The target is an ABC transporter ATP-binding protein from Actinomycetes, possibly a single domain of it.

Target sequence: MTAILEARALGKRYGRKEALSDCTLSVPAGRVVGLVGPNGAGKSTLLQLACGLIGPSSGSIEVLGGRPASGPGQLAKVGFVAQDTPTYAGLSVADHLKLGARLNPGWDAAFAEGRIRRLGLDPAQKAGKLSGGQRAQVALTLAVAKRPELLMLDEPVAALDPLARREFLQSLMEFVAEEGSPSCSPRTWSPTWNGSATT

Starting minibinder: SKLKAALLMLFQQFGISVSPEAFNAFFRELNRELEEDNEDDSEAAEEIFERYLREELKNMSPEDRDEVIRLFMKMFREIRRQ

Backbone model:
Amino acid sequence: MTAILEARALGKRYGRKEALSDCTLSVPAGRVVGLVGPNGAGKSTLLQLACGLIGPSSGSIEVLGGRPASGPGQLAKVGFVAQDTPTYAGLSVADHLKLGARLNPGWDAAFAEGRIRRLGLDPAQKAGKLSGGQRAQVALTLAVAKRPELLMLDEPVAALDPLARREFLQSLMEFVAEEGSPSCSPRTWSPTWNGSATT
Amino acid sequence: SKLKAALLMLFQQFGISVSPEAFNAFFRELNRELEEDNEDDSEAAEEIFERYLREELKNMSPEDRDEVIRLFMKMFREIRRQ
Repeated sequence: MTAILEARALGKRYGRKEALSDCTLSVPAGRVVGLVGPNGAGKSTLLQLACGLIGPSSGSIEVLGGRPASGPGQLAKVGFVAQDTPTYAGLSVADHLKLGARLNPGWDAAFAEGRIRRLGLDPAQKAGKLSGGQRAQVALTLAVAKRPELLMLDEPVAALDPLARREFLQSLMEFVAEEGSPSCSPRTWSPTWNGSATT
Repeated sequence: SKLKAALLMLFQQFGISVSPEAFNAFFRELNRELEEDNEDDSEAAEEIFERYLREELKNMSPEDRDEVIRLFMKMFREIRRQ
């Protein structure tokens, strides 16, 4: 059994504040793993460390057998949907897809374009003109279309109204079910929920 | 800083590899420029960012690289306005 994410005595400090303390865990490949707990428990810090946005203060973390964000090949295998910055307002939906396609070798253009059509989104539309739910759906599409081995989501529905939240969760469950087929076993999905998630 | 985090997020989201040493040197130069001259720092800051991108994307075809840089410069301007 090979761990896709491995943290050993992992810690992160900002000044005297310990954002994450002595975190040791292993996430096996091919599992859906939820990180549950109150805000401030270190969930977002762990995800930021795992995707290479910040470096550890102590201990270590490995993703896909190497250091987080250690190169274009590893970045192509990791998808991340951040809570607060899913899209860029001045770029069109098509611009986002173009960046994904140019920068990711495993990009699935047919899936991405089909997803945008099914969502009813105009590819020429600027992301700033979209609703919060629509922007979240674009961000999810970008993260999945690169066909990652590890997908991390940091409270992806926290700021969404109830309908948009339901639609996002339905989309996520569809992707999880697709990846859960016998031919897709090496992929891992790791959503993070505020401890009050609804069904 | 807020700008540093936003740039790292941008790179992670779209898959630009970040050498900590190269990024830190770039960001020190960028941050110094932004602190010294508000009127001229927009153009100089963009030149610094574009130079960094051209080096990081040097193995990409010139046509693809120019288009990616154009889009990144739009996102950079957007991030700075925030």

All structures and binding effects here are computed, not measured.

The first mutant combines Gln12→His, in the binder's first helix, with Ile16→Val, in the following loop. Gln12 lies against target Cys51 and Leu53, and Ile16 against target Leu103. Predicted binding rises, and both mutations enter the baseline. Val16 still meets Leu103, while His12 keeps both partners and adds target Leu75. Its flat ring may cover this nonpolar patch better, though neither mutation is tested alone.

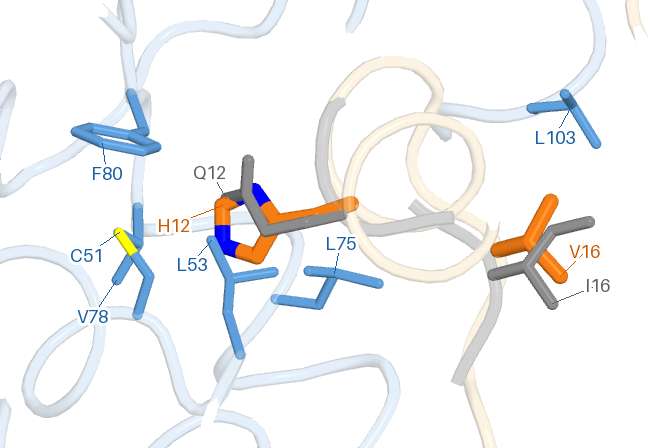
Gln12→His and Ile16→Val near target Cys51, Leu53, Leu75 and Leu103, with old side chains gray, new ones orange and target residues blue. Only one of the repeated predictions is pictured each time, with dashes for its possible hydrogen bonds; some don't hold up in repeat predictions, and the text doesn't count them.

Val18→Tyr changes a binder loop residue with no stable target contact. This mutant's predicted affinity falls below the baseline. Tyr18 only grazes target Ala69, so the larger ring gains little, but the contacts do not explain the loss.

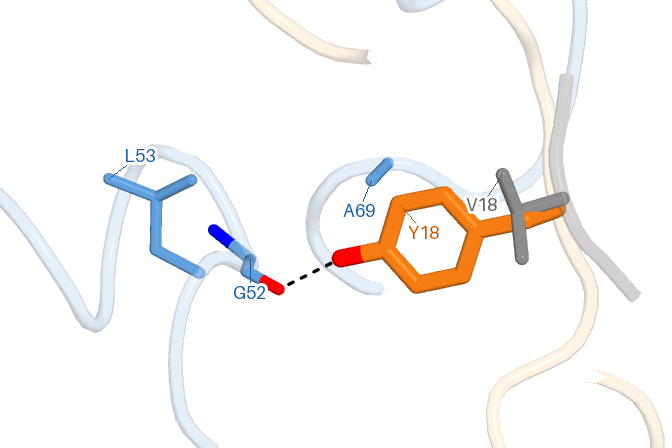
Val18→Tyr with target Gly52, Leu53 and Ala69.

Glu67→Trp and Phe72→Gln both sit in the binder's fourth helix, where Glu67 forms a salt bridge with target Lys98 and Phe72 rests on target Leu99 and Leu103. The pair is predicted to bind far more loosely. No reliable bound structure emerges, so the new contacts are unknown. Losing the charge pair, the hydrophobic ring or both could be responsible.

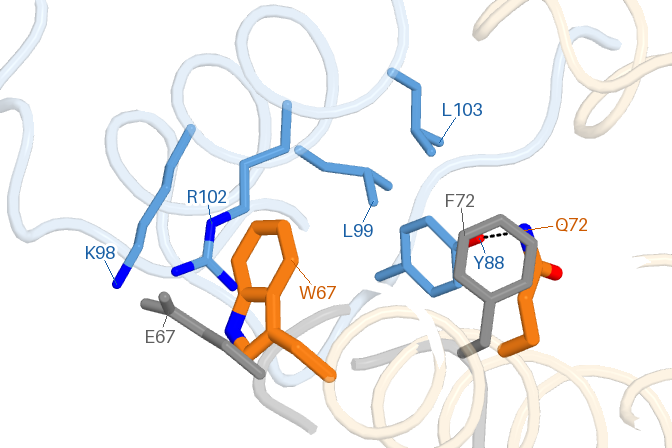
Glu67→Trp and Phe72→Gln with target Lys98, Leu99, Arg102 and Leu103.

Gly15→Asp alters a loop residue that brushes target Leu75, Leu103 and Asn104, while Leu71→Gln replaces a fourth-helix contact with target Leu91, Asp95 and Leu99. Grafting them onto the baseline loosens its modelled grip. Asp15 meets Leu75, hydrogen-bonds to Asn104 and forms a salt bridge with target Lys146, but binder Glu67 loses its bridge to target Lys98. Gln71 keeps the same neighbors, and placing its polar amide between leucines may cost more than the new bonds return.

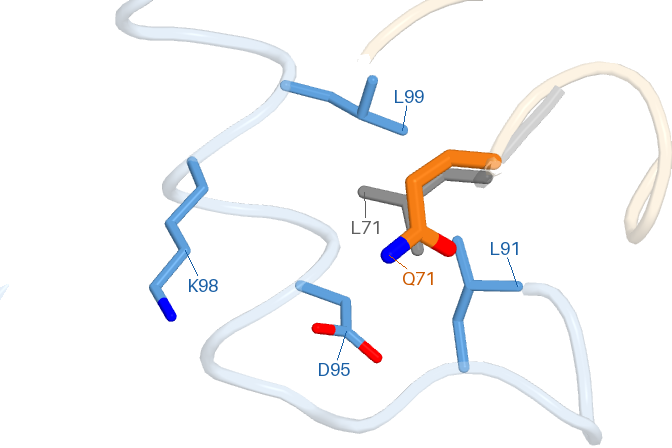
Leu71→Gln with target Leu91, Asp95, Lys98 and Leu99.

The next mutant carries His12→Asp and Phe72→Tyr. His12 covers target Cys51, Leu53 and Leu75, and Phe72 covers target Leu99 and Leu103. Computed binding drops sharply. Tyr72 retains both leucines, whereas Asp12 only skims target Leu75, Val78, Phe80 and Lys146. A short, charged side chain probably suits this greasy patch poorly, though burying the tyrosine hydroxyl could also hurt.

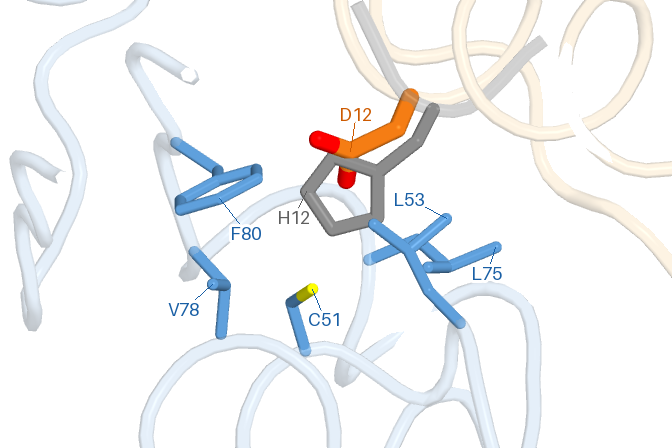
His12→Asp with target Cys51, Leu53, Leu75, Val78 and Phe80.

Ala5→Leu enlarges a first-helix residue that makes no lasting contact with the target. The mutant's predicted affinity rises above the baseline, and Leu5 is carried forward. It reaches target Gln48 and Leu53, although binder Met9 loses touch with target Phe80. The longer side chain likely helps by burying surface that alanine cannot reach.

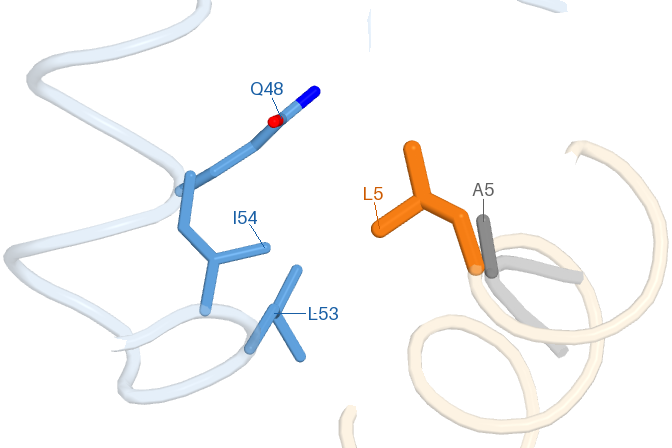
Ala5→Leu with target Gln48, Leu53 and Ile54.

Gln13→Leu replaces a first-helix residue that hydrogen-bonds to the backbone of target Pro86, and Pro20→Glu changes a second-helix residue with no steady target partner. Together they are predicted to bind less tightly than the baseline. Leu13 settles against target Tyr88 and Leu142, and Glu20 remains unengaged. The new packing may not repay the lost hydrogen bond, or removing proline may affect the binder's fold.

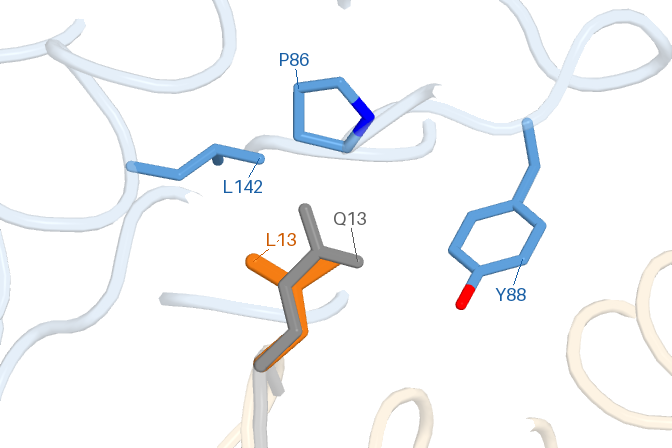
Gln13→Leu with target Pro86, Tyr88 and Leu142.

Leu10→Met and Met75→Ala involve the first and fourth helices. Both original residues touch target Tyr88, and Met75 also meets target Leu91 and Leu99. The modelled grip is essentially unchanged, and the baseline stays as it is. Both replacements keep Tyr88, but Ala75 loses the leucines. Binder His12, Gln13 and Leu71 pick up contacts that may compensate.

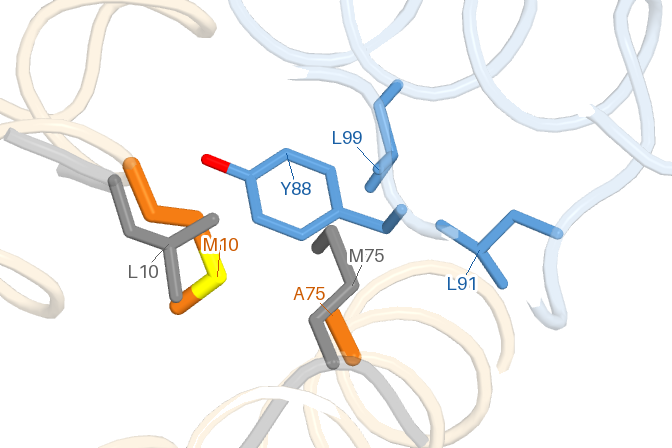
Met75→Ala and Leu10→Met with target Tyr88, Leu91 and Leu99.

Phe14→Met comes with Glu78→Ile. Phe14, in the first helix, nestles among target Tyr88, His96, Leu99 and Leu142. Glu78, in the fourth, lies against Tyr88 and hydrogen-bonds to the backbone of target Ala89 and Gly90. Predicted binding falls steeply. Met14 keeps only Leu99 of the ring's four neighbors, and Ile78 makes only glancing contacts, with no polar group to replace those bonds. Either loss could matter.

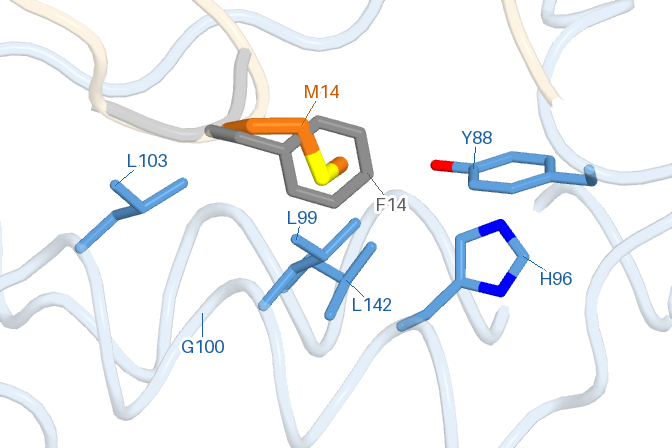
Phe14→Met with target Tyr88, His96, Leu99 and Leu142.

Phe14→Gln, again with Glu78→Ile, puts an amide in place of that ring and removes the same hydrogen bonds. Predicted affinity sinks far below the baseline. Gln14 touches only target Leu99, Ile78 rests on target Gly90, and binder Met9, Leu10 and Gln13 all lose contacts. The first helix seems less well seated, although the two mutations cannot be separated.

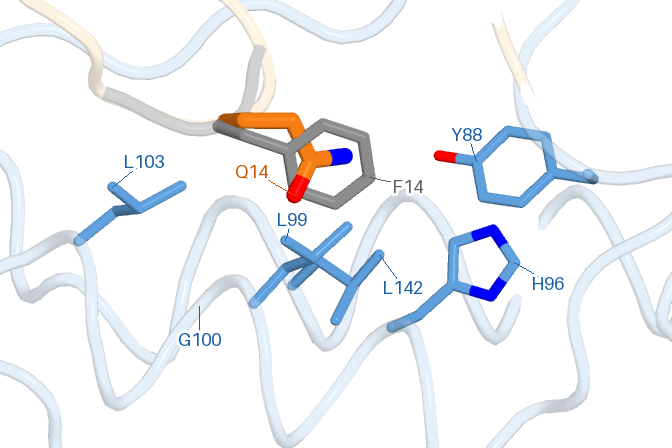
Phe14→Gln with target Tyr88, His96, Leu99 and Leu142.

Val16→Phe enlarges the binder loop residue beside target Leu103. Its predicted binding is about the same as the baseline's, and it is not adopted. Phe16 also meets Leu103, while contacts elsewhere are both gained and lost. The site appears to accept extra hydrophobic bulk without rewarding it.

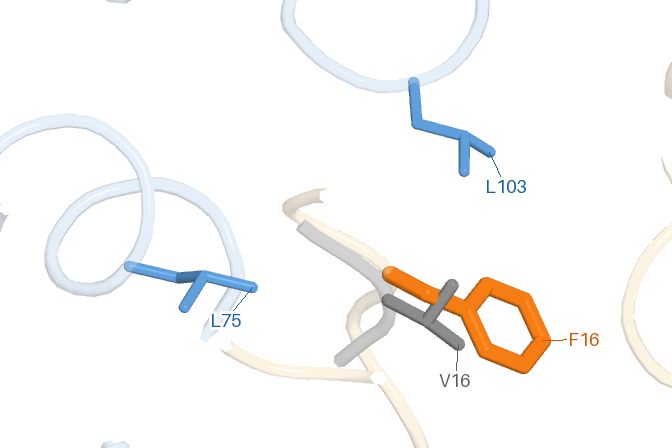
Val16→Phe with target Leu75 and Leu103.

Phe14→Ile, on its own, substitutes a branched side chain for the ring among target Tyr88, His96, Leu99 and Leu142. It greatly loosens the baseline's modelled grip. Ile14 touches target Leu99 and Leu103 and keeps the backbone hydrogen bond to target Asn104, but misses the ring's other partners. Hydrophobicity alone seems insufficient here, and the ring's reach and flat shape probably matter.

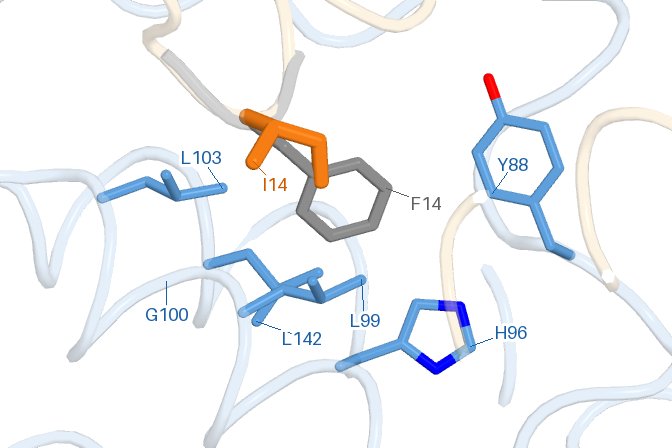
Phe14→Ile with target Tyr88, His96, Leu99, Leu103 and Leu142.

Ser17→Val changes the loop residue against target Pro72, and Val68→Thr changes a fourth-helix residue against target Leu99, Arg102 and Leu103. Computed binding drops. Val17 keeps Pro72, but Thr68 holds only Leu99. Threonine is close to valine in shape, so its hydroxyl may be unwelcome here, though Val17 could share the cost.

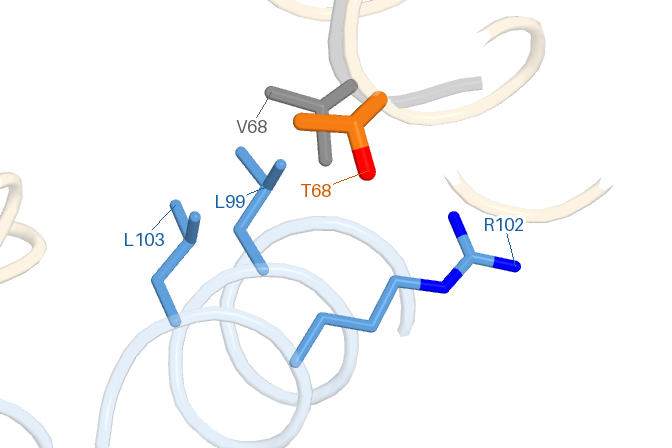
Val68→Thr with target Leu99, Arg102 and Leu103.

Phe14→Arg and Glu67→Met replace the ring beside target Tyr88 and Leu99 and the salt bridge to target Lys98. The mutant's predicted affinity slips below the baseline. Arg14 loses the ring's packing but hydrogen-bonds to the backbone of target Pro86, a bond that binder Gln13 gives up. Met67 lies along target Lys98 and Arg102 without pairing charges. These contacts may partly offset the missing ring.

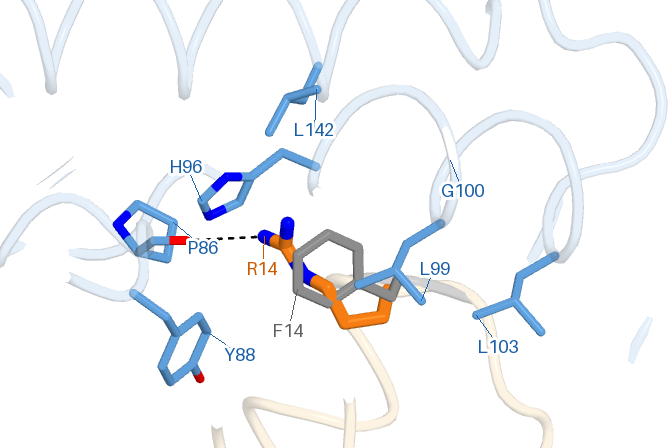
Phe14→Arg with target Pro86, Tyr88, His96, Leu99 and Leu142.

Asn24→Asp adds a charge in the binder's second helix, at a position with no stable target contact. Predicted binding is comparable to the baseline, which is retained. Asp24 also stays clear of the target, so its charge presumably has little to act on.

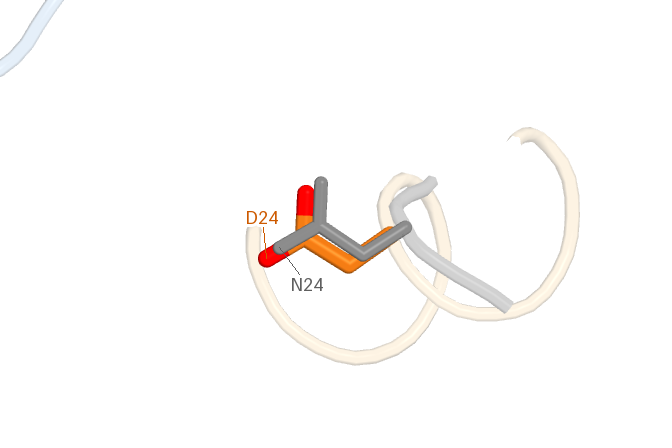
Asn24→Asp, with no target residue close enough to draw.

Met9→Gln and Ser17→Gly replace a first-helix contact with target Leu53 and a loop contact with target Pro72. Grafting both onto the baseline weakens its computed hold. Gln9 meets target Pro86 instead of Leu53, and Gly17 only brushes its neighbors. Less hydrophobic cover on Leu53 and a more flexible loop are both plausible causes.

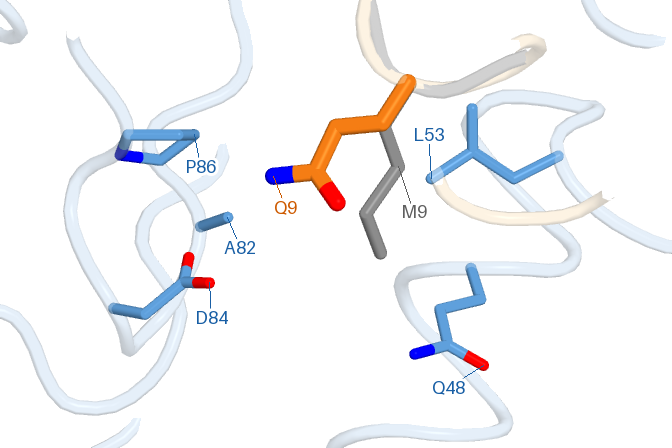
Met9→Gln with target Gln48, Leu53, Ala82 and Pro86.

Phe14→Leu is paired with Leu57→Lys. Phe14 spans target Tyr88, His96, Leu99 and Leu142, while Leu57, in the third helix, grazes target Leu103. Predicted binding drops sharply. Lys57 hydrogen-bonds to the Leu103 backbone, but Leu14 packs against Leu99 alone, and binder Leu5 and Met9 lose target Leu53. Given the isoleucine result, the missing ring is the likelier cause.

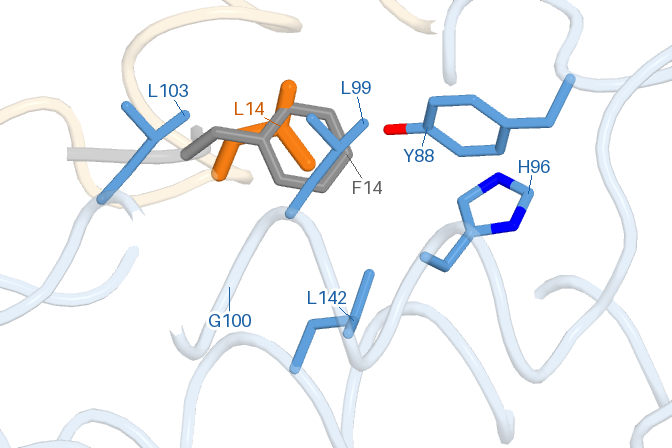
Phe14→Leu with target Tyr88, His96, Leu99 and Leu142.

Asp64→Glu lengthens a fourth-helix residue that forms a salt bridge with target Arg102. Predicted affinity stays about level, and the baseline is kept. Glu64 still lies against Arg102 without the bridge, suggesting that this charge pair contributes little.

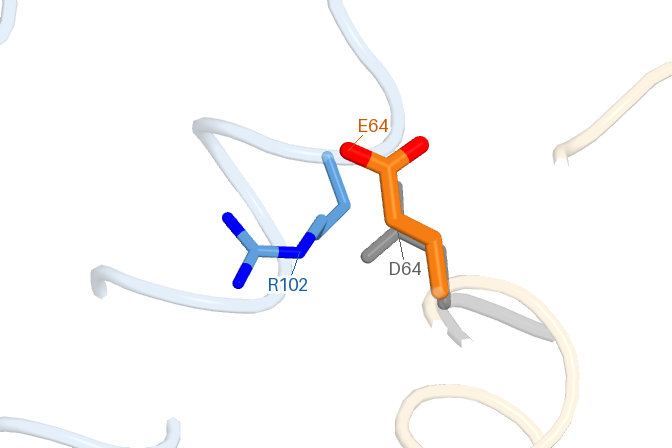
Asp64→Glu with target Arg102.

The best design overall carries Ala5→Leu, Gln12→His and Ile16→Val. It has a confidently modelled interface and is predicted to bind better than the starting design.

Final sequence: SKLKLALLMLFHQFGVSVSPEAFNAFFRELNRELEEDNEDDSEAAEEIFERYLREELKNMSPEDRDEVIRLFMKMFREIRRQ

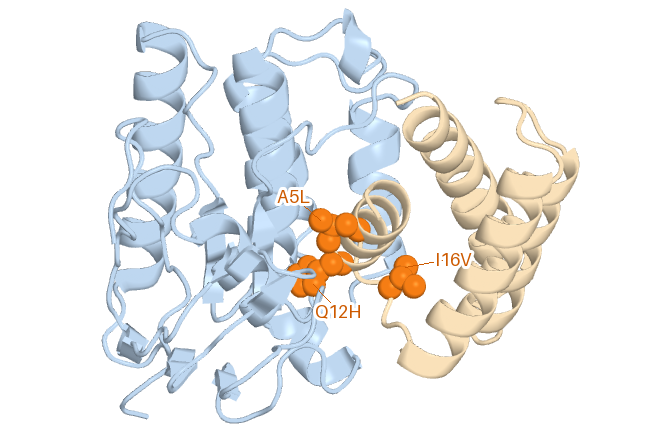
The final complex, with the target pale blue, the binder pale orange and side chains that differ from the start as orange spheres.

For this target, the predictions favor a largely hydrophobic face built from the binder's first and fourth helices. The clearest preference is for Phe14 among target Tyr88, His96, Leu99 and Leu142, since every mutant lacking it fares worse. Around target Leu53, they favor leucine at binder position 5 and, less certainly, Met9 and His12. Binder position 16 accepts a small or large hydrophobic side chain against target Leu103.

Evidence from paired mutations supports keeping binder Val68, Leu71 and Phe72 nonpolar over target Leu99. It also supports retaining the hydrogen bonds from binder Gln13 and Glu78 to the target backbone, and the Glu67 bridge to target Lys98. Binder positions 10, 24, 64 and 75 tolerate the changes tried. The predictions argue against tyrosine at binder position 18, and against putting polar or charged groups on the target's leucine patches, even when new polar bonds form elsewhere.